# Tuning an antibody Fv against a Bacillota stress responsive protein

The antibody covers a mostly helical surface of this stress responsive protein from Bacillota, where hydrophobic and charged side chains lie beside a short loop. Nothing here was tested in a lab: structures and binding effects are all model predictions.

Target sequence: MIRHVVCFRFKESEKSALGAAKELLLSMDGKVPSAKKIAVHLDELKSARSFDLMLEVWLEDFAALEEYQRDAYHAGTVKPFMHEKGETSVSMDFTE

Starting Fv: VH: EVQLVESGGGVVQPGGSLRLSCVASGFTFRNDIINWVRQAPGKGLEWVAFVLLPINLKYYAESVRGRFTISRDDSKNTVFLQMDSLRPEDTAIYYCAKLEFFYRKSRSSAALLHWGQGTLVTVSS VL: QSALTQPASVSGSPGQSITISCTGTSSDIGYGYFVSWYRQHPGEAPKAIIFDDKKRPSGISNRFSGSKFGNTASLTISGLQAEDEADYYCAAYSGKAAQLFGGGTKVTVL

Backbone model:
């Protein structure tokens, strides 16, 4: 099983949307079949190098990650929201 | 059965406003995407906006951003499209349509399976 | 916004097969997003006839079939009938919200 991890920093003007972002990302559970488990956490420390939100997605393998990227709900609804609100993001993908 | 009924179309002058309604029946909003799609006379289909319900996340085409606002009344199972600063190029039949998701082993697909009959909006001097 | 490219019109005789193309880019159809097709008879709302590239909703004749290769999706109507005379639209995601529609194809049955 692999873990897809993305940390998002939102535009300063969009930080009020972090709660909605968490709700939206969690809504992928049961709507995005490749996502076996989803976890979302908001940063509490708020240091100079902190990001605002961390997404974790558990996927069977890297082929499942490709299916996740092409999923209609993820691609058409979730990803556009995160791209509109986000200033930057970083990711890690690894086998556990 | 899922049904959608649009209303509120009419004739309005440039710069005017209209409010369209889409009344849904046969389902309750539980993570549903309701779209507005328009068709100018003799032209093709153009996506206008959608809302993800009940979360109330709204998306707009660039051509209408800042002028159109989508809203809802959950007690009436109704989605609204408020159209302000209307222009002649906004003249079209406006359809309300519900996106349906279809699930495979590893991903979903989607299509607009449920359409209303449309309501005509005419913007002319 | 960019439209998927469809021929303006396609015609055929009753009983023939016709194919309607829908060409996009590597960012939409070529990326692998699913394609849907809609039929619109004059004065009526659009009706979905293909989803998930090649699947038919309940009540849609098996004379309608879909395929996809590279940047192009195709709708084939076999055994062409007078009732098939309509406008046909493809749609696909493009990495932005909502689906991108093609410009439409008028099908004429001769």

H: and L: mark the antibody's heavy and light chains, each numbered sequentially, and unprefixed residues belong to the target. Each trial mutates the working design, meaning the best so far, and is compared with it.

## Trial 1: H:alanine 110 to valine, L:tyrosine 31 to isoleucine, L:lysine 96 to glycine, L:alanine 98 to arginine

L:Tyr31 packs against Arg70 and hydrogen-bonds to it through its backbone; the other three only graze the target. The result is a large predicted loss. Isoleucine keeps the packing without the bond, and H:Tyr59, H:Phe101 and L:Tyr33 lose contacts, suggesting a wider disturbance.

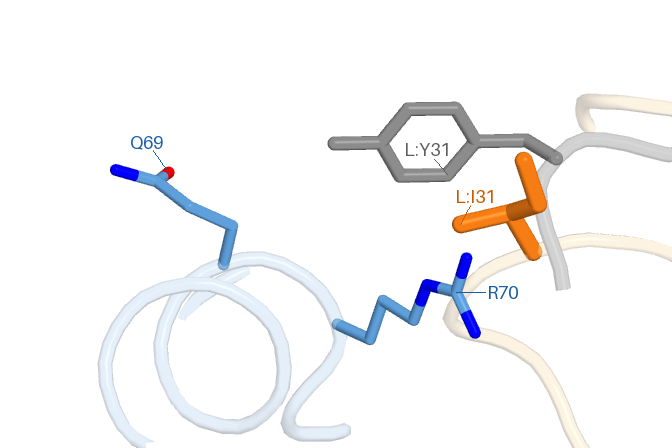
L:tyrosine 31 to isoleucine near Gln69 and Arg70, with the old side chain gray, the new orange and target residues blue. These views use one predicted model apiece and draw its polar contacts as dashes; only those that persist from model to model count as bonds in the text.

## Trial 2: H:tyrosine 103 to serine, H:serine 108 to leucine

In CDR-H3, H:Tyr103 rests on Lys31 and Pro33, while H:Ser108 hydrogen-bonds to Asp71 and Ala72. A large predicted loss follows, with no reliable docking. Losing the ring or crowding a small polar site could each explain it.

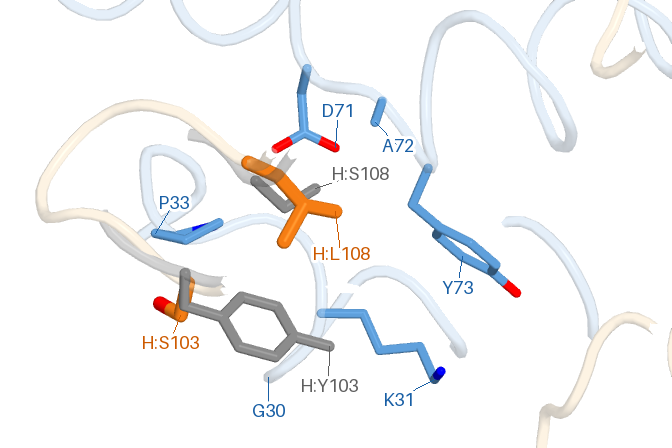
Both mutations near Lys31, Pro33 and Asp71, overlaid on the earlier pose.

## Trial 3: H:leucine 52 to methionine, H:isoleucine 55 to phenylalanine, H:arginine 107 to glycine, L:tyrosine 93 to lysine

H:Leu52 touches Tyr73, H:Ile55 touches Glu23, H:Arg107 salt-bridges Glu67, and L:Tyr93 covers Ala72 and Gly76. The predicted loss is large. The model cannot place this variant confidently, and removing the salt bridge is only one candidate cause.

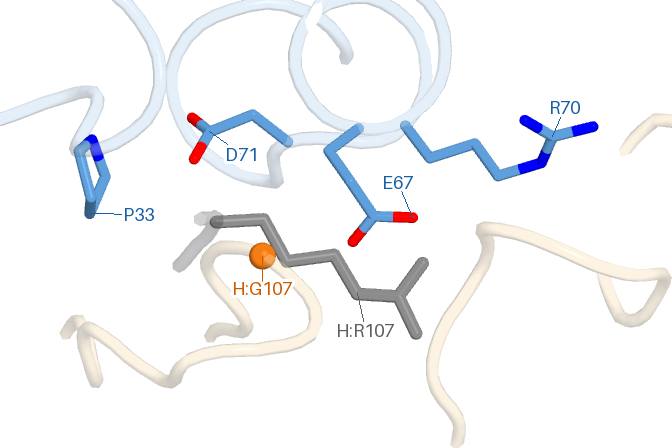
H:arginine 107 to glycine near Glu67 and Asp71, overlaid on the earlier pose.

## Trial 4: H:phenylalanine 101 to arginine, H:tyrosine 103 to lysine, H:serine 106 to aspartate, H:serine 108 to asparagine

H:Phe101 packs on Ala72 and Tyr73, and H:Tyr103 on Lys31 and Pro33. H:Ser106 bonds to Ser34 and Glu67, and H:Ser108 to Asp71 and Ala72. Together these mutations bring a large predicted loss and an uncertain pose. Charges replace both rings, and the aspartate may repel Glu67.

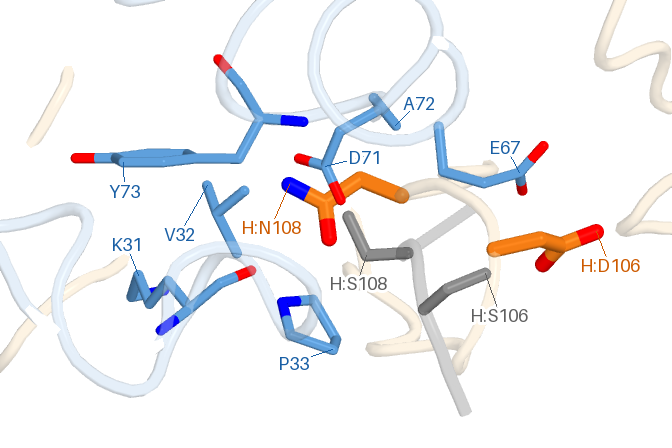
H:serine 106 to aspartate and H:serine 108 to asparagine near Glu67 and Asp71, overlaid on the earlier pose.

## Trial 5: H:serine 106 to lysine, H:arginine 107 to glycine

Both original residues engage Glu67. Predicted binding suffers a large loss, and no convincing pose emerges. A lysine next door apparently cannot stand in for the arginine, and glycine may also loosen the loop.

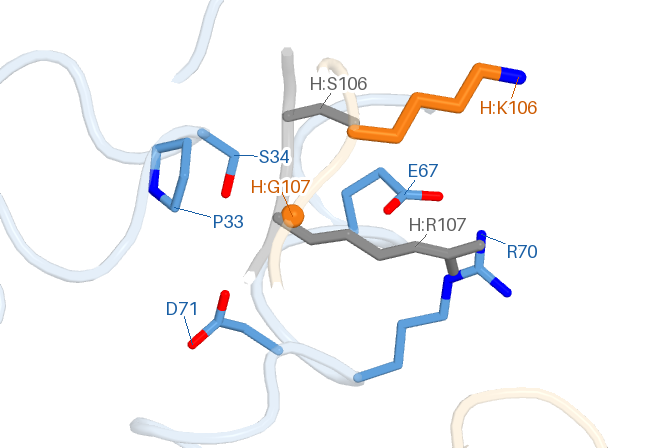
Both mutations near Ser34, Glu67 and Asp71.

## Trial 6: H:isoleucine 33 to leucine, H:alanine 110 to isoleucine

H:Ile33 sits against Thr77, and H:Ala110 brushes Ala72. The model gives a large predicted loss and no dependable complex. Both positions stay hydrophobic, so shape is the likelier problem.

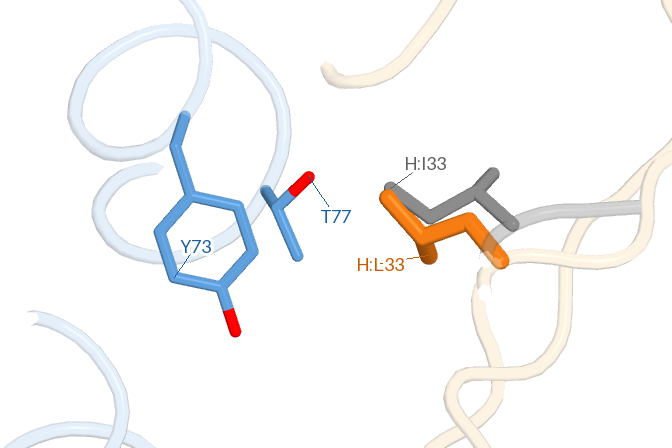
H:isoleucine 33 to leucine near Tyr73 and Thr77.

## Trial 7: H:tyrosine 103 to serine, L:tyrosine 31 to glutamate

H:Tyr103 covers Lys31 and Pro33, and L:Tyr31 meets Arg70. This is a predicted loss. Serine hardly reaches Pro33, and glutamate forms no salt bridge with Arg70, so the lost packing probably goes unreplaced.

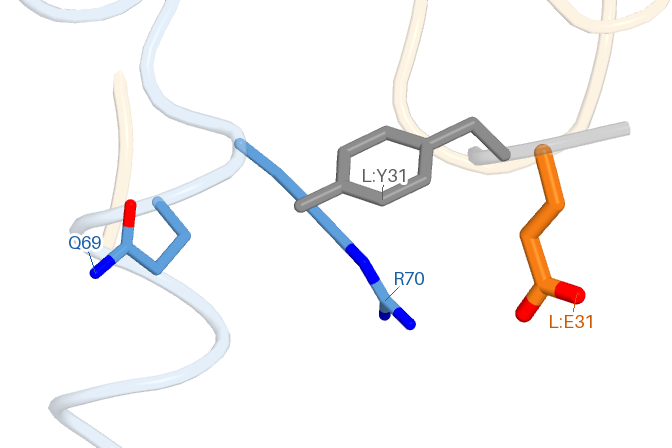
L:tyrosine 31 to glutamate near Gln69 and Arg70.

## Trial 8: H:alanine 111 to leucine, L:glycine 95 to phenylalanine

H:Ala111 has no consistent target contact, and L:Gly95 skims Pro80. The pair yields a predicted gain and enters the working design. Leucine stays off the target, and phenylalanine only grazes Lys79 and His83. The benefit may be indirect, since framework H:Arg65 now meets Glu84 and L:Tyr93 reaches Ala75.

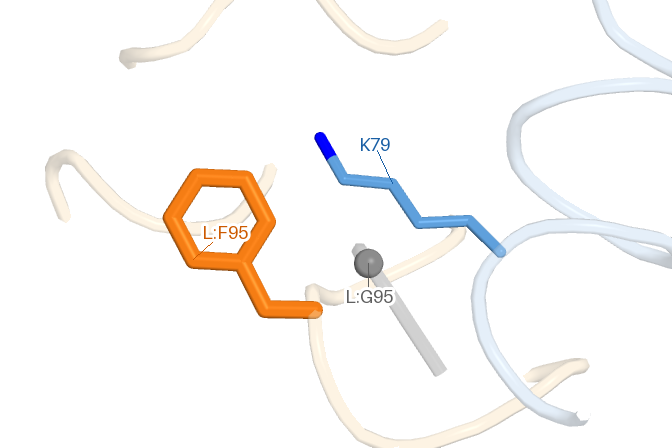
L:glycine 95 to phenylalanine near Lys79.

## Trial 9: L:phenylalanine 95 to aspartate, L:alanine 97 to asparagine

L:Phe95 lightly touches Lys79 and His83, and L:Ala97 brushes Pro80. A predicted loss results. Aspartate remains peripheral and asparagine leaves the surface. H:Ile33, H:Tyr59 and L:Tyr93 also shed packing, which may matter more.

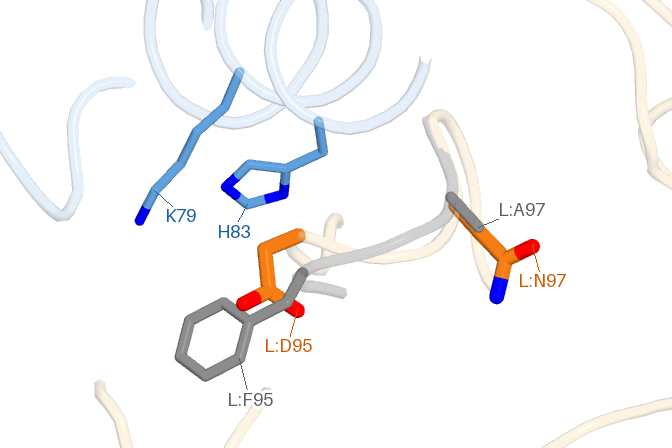
Both mutations near Lys79 and His83.

## Trial 10: H:asparagine 31 to serine, H:tyrosine 103 to glutamine, H:serine 108 to glycine, L:phenylalanine 95 to tryptophan

H:Asn31 and H:Tyr103 contact Lys31, H:Ser108 bonds to Asp71, Ala72 and Tyr73, and L:Phe95 grazes Lys79 and His83. The combination is a predicted loss. Glutamine bonds to Gly30 and tryptophan packs more fully, but this perhaps cannot offset the missing H:Ser108 hydroxyl and lost packing on Lys31.

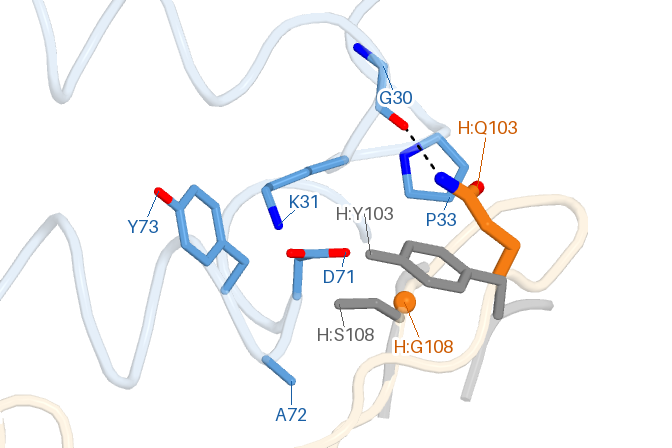
H:serine 108 to glycine and H:tyrosine 103 to glutamine near Gly30, Lys31 and Asp71.

## Trial 11: L:tyrosine 33 to threonine, L:lysine 96 to threonine

L:Tyr33 spans Arg70 and Ala75, while L:Lys96 leans on His83. Here the predicted loss is large. Neither threonine holds a target contact, probably because both are too short.

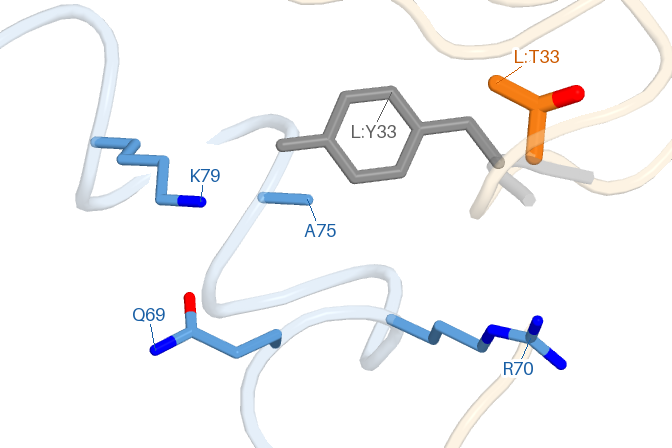
L:tyrosine 33 to threonine near Arg70 and Ala75.

## Trial 12: H:serine 106 to threonine, L:tyrosine 33 to arginine

H:Ser106 bonds to Glu67, and L:Tyr33 lies across Arg70 and Ala75. The variant shows a large predicted loss. Threonine preserves the Glu67 bond, whereas arginine scarcely meets Arg70. The missing ring, with like charges now close together, is the stronger suspect.

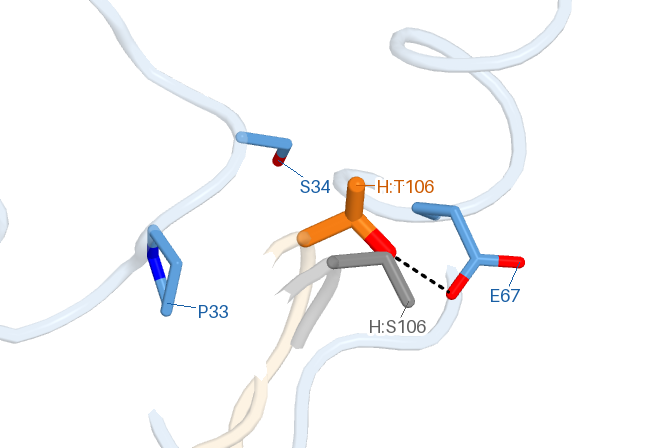
H:serine 106 to threonine near Ser34 and Glu67.

## Trial 13: H:isoleucine 33 to glutamine, L:tyrosine 33 to valine

H:Ile33 packs on Tyr73 and Thr77, and L:Tyr33 on Arg70 and Ala75. The outcome is a large predicted loss. Glutamine gains a hydrogen bond to Thr77 but gives up the packing, and valine loses contact. Hydrophobicity without the ring's reach seems insufficient at L:33.

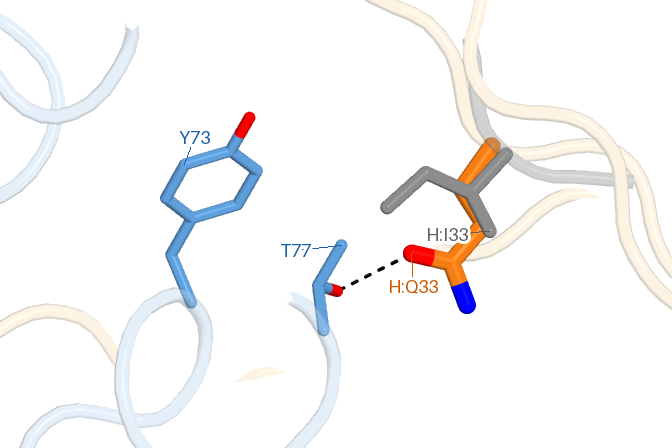
H:isoleucine 33 to glutamine near Tyr73 and Thr77.

## Trial 14: H:leucine 57 to valine, H:serine 106 to tyrosine

H:Leu57 touches Ala20, Leu24 and Phe81, and H:Ser106 bonds to Glu67. A predicted gain carries both mutations into the working design. Valine keeps Leu24 and Phe81, H:Ile55 now reaches Leu24, and tyrosine packs on Glu67 without the hydrogen bond. The fit may be snugger, though neither mutation can be credited alone.

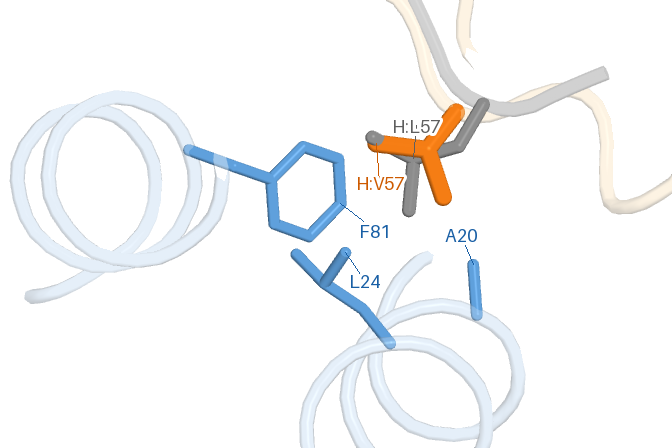
H:leucine 57 to valine near Ala20, Leu24 and Phe81.

## Trial 15: H:tyrosine 59 to phenylalanine, H:serine 109 to tyrosine, L:tyrosine 31 to arginine, L:tyrosine 93 to isoleucine

H:Tyr59 packs on Pro80 and Glu84, H:Ser109 skims Ala72, L:Tyr31 bonds to Arg70, and L:Tyr93 covers Ala72 and Gly76. Predicted binding is essentially unchanged, so the working design stays. Phenylalanine retains its packing, isoleucine adds Ala75, and arginine drops the Arg70 bond. Either the effects cancel or these positions are tolerant.

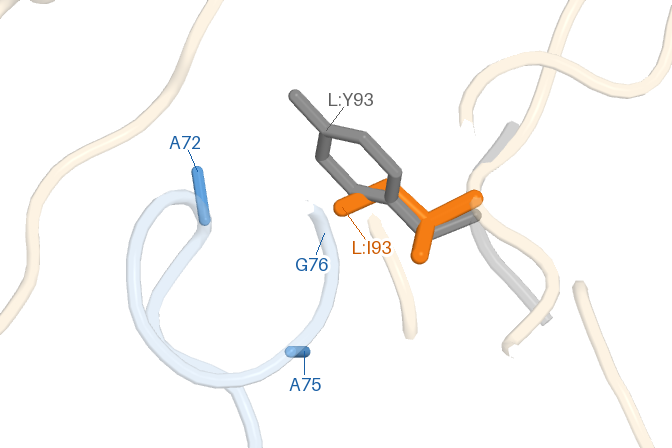
L:tyrosine 93 to isoleucine near Ala72, Ala75 and Gly76.

## Trial 16: H:phenylalanine 50 to aspartate, H:alanine 110 to proline, L:phenylalanine 95 to tyrosine, L:alanine 98 to phenylalanine

H:Phe50 packs on Thr77; the others, in order, graze Ala72, Lys79 and Gly76. They produce a large predicted loss. Proline packs on Ala72 and tyrosine bonds to His83, but aspartate loses Thr77 and the salt bridge from H:Arg65 to Glu84 disappears. A charge replacing the H:Phe50 ring is a plausible cause, as is proline distorting CDR-H3.

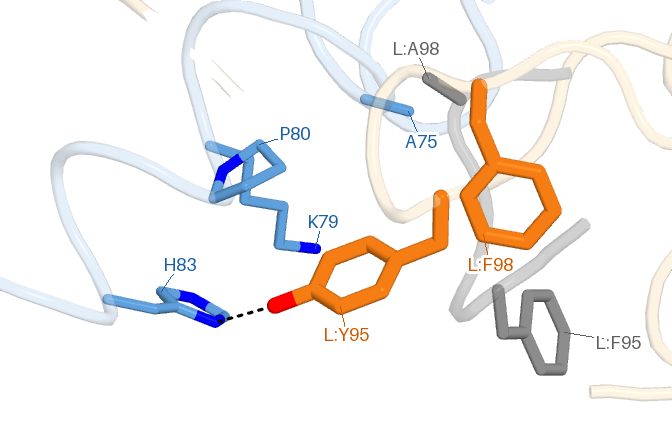
L:phenylalanine 95 to tyrosine and L:alanine 98 to phenylalanine near Pro80 and His83, with the old binder overlaid on the new pose.

## Trial 17: L:tyrosine 93 to proline, L:phenylalanine 95 to aspartate, L:lysine 96 to arginine, L:alanine 98 to proline

In CDR-L3, L:Tyr93 covers Ala72 and Gly76, while the others touch little or nothing. All four join the working design on a predicted gain. L:Pro93 packs on Ala75, L:Pro98 on Gly76, and H:Tyr59 regains Phe81. The prolines may stiffen the loop against the helix. L:Asp95 also appeared in trial 9's loss, so its own effect is unclear.

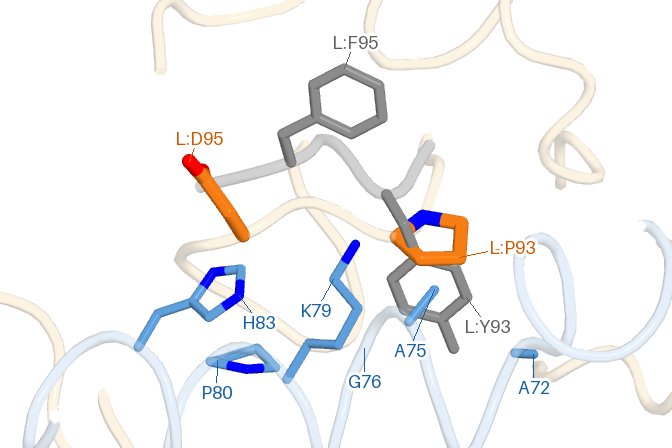
L:tyrosine 93 to proline and L:phenylalanine 95 to aspartate near Ala75, Gly76 and Pro80.

## Trial 18: H:tyrosine 103 to phenylalanine, H:arginine 107 to glycine, L:tyrosine 33 to glutamine, L:serine 94 to glutamate

H:Tyr103 rests on Lys31 and Pro33, H:Arg107 pairs with Glu67, L:Tyr33 spans Arg70 and Ala75, and L:Ser94 brushes the surface around Gly76. The predicted loss is large. Phenylalanine and glutamate keep the earlier contacts, which points toward the missing salt bridge and L:Tyr33 ring.

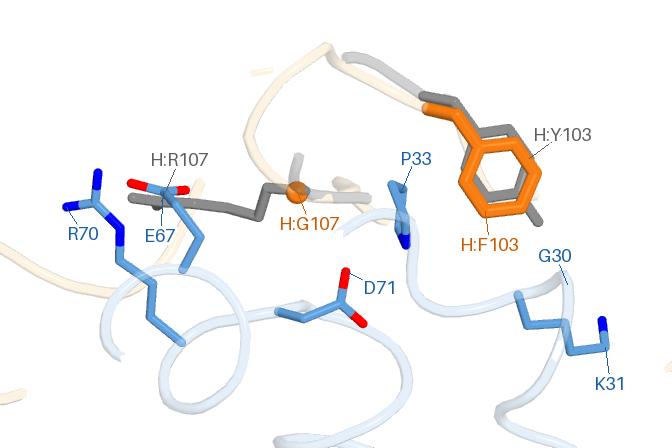
H:arginine 107 to glycine and H:tyrosine 103 to phenylalanine near Lys31, Pro33 and Glu67.

## The final design

The best design comes from trial 17 and retains the mutations of trial 14 and H:Leu111 from trial 8. It shows a large predicted gain over the start, with a confidently modelled interface.

Final Fv: VH: EVQLVESGGGVVQPGGSLRLSCVASGFTFRNDIINWVRQAPGKGLEWVAFVLLPINVKYYAESVRGRFTISRDDSKNTVFLQMDSLRPEDTAIYYCAKLEFFYRKYRSSALLLHWGQGTLVTVSS VL: QSALTQPASVSGSPGQSITISCTGTSSDIGYGYFVSWYRQHPGEAPKAIIFDDKKRPSGISNRFSGSKFGNTASLTISGLQAEDEADYYCAAPSDRAPQLFGGGTKVTVL

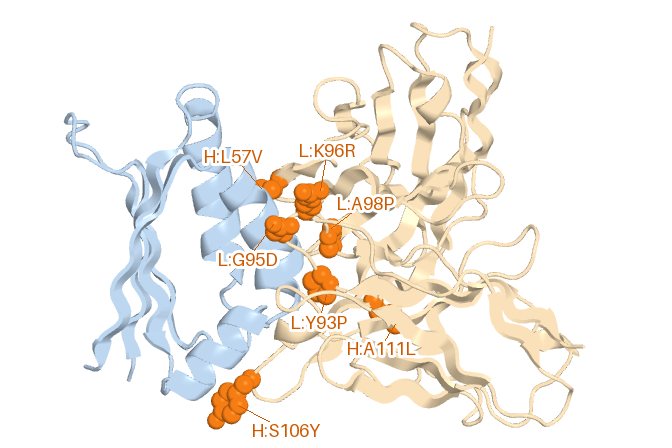
The final complex, with the target pale blue, the binder pale orange and changed side chains as orange spheres.

## What this target wants

Every trial combines mutations, so these preferences are inferences. In CDR-H3, the predictions favor H:Arg107 pairing with Glu67, a small hydroxyl at H:108 for Asp71, and rings at H:101 against Ala72 and Tyr73 and at H:103 against Lys31 and Pro33. H:106 accommodates a tyrosine on Glu67.

Elsewhere they favor nonpolar packing: H:Ile33 and H:Phe50 on Thr77, H:Val57 on Leu24 and Phe81, a ring at H:59 on Pro80, and L:Tyr33 across Arg70 and Ala75. Compact prolines at L:93 and L:98 suit the flat patch formed by Ala75 and Gly76. At the edges, H:Asn31 bonds to Lys31, L:Tyr31 to Arg70, and H:Arg65 pairs with Glu84.

The predictions argue against replacing L:Tyr33 or H:Ile33, putting glycine at H:107, or enlarging H:Ala110, since every variant doing so shows a large predicted loss. They also discourage giving up central packing for a new hydrogen bond.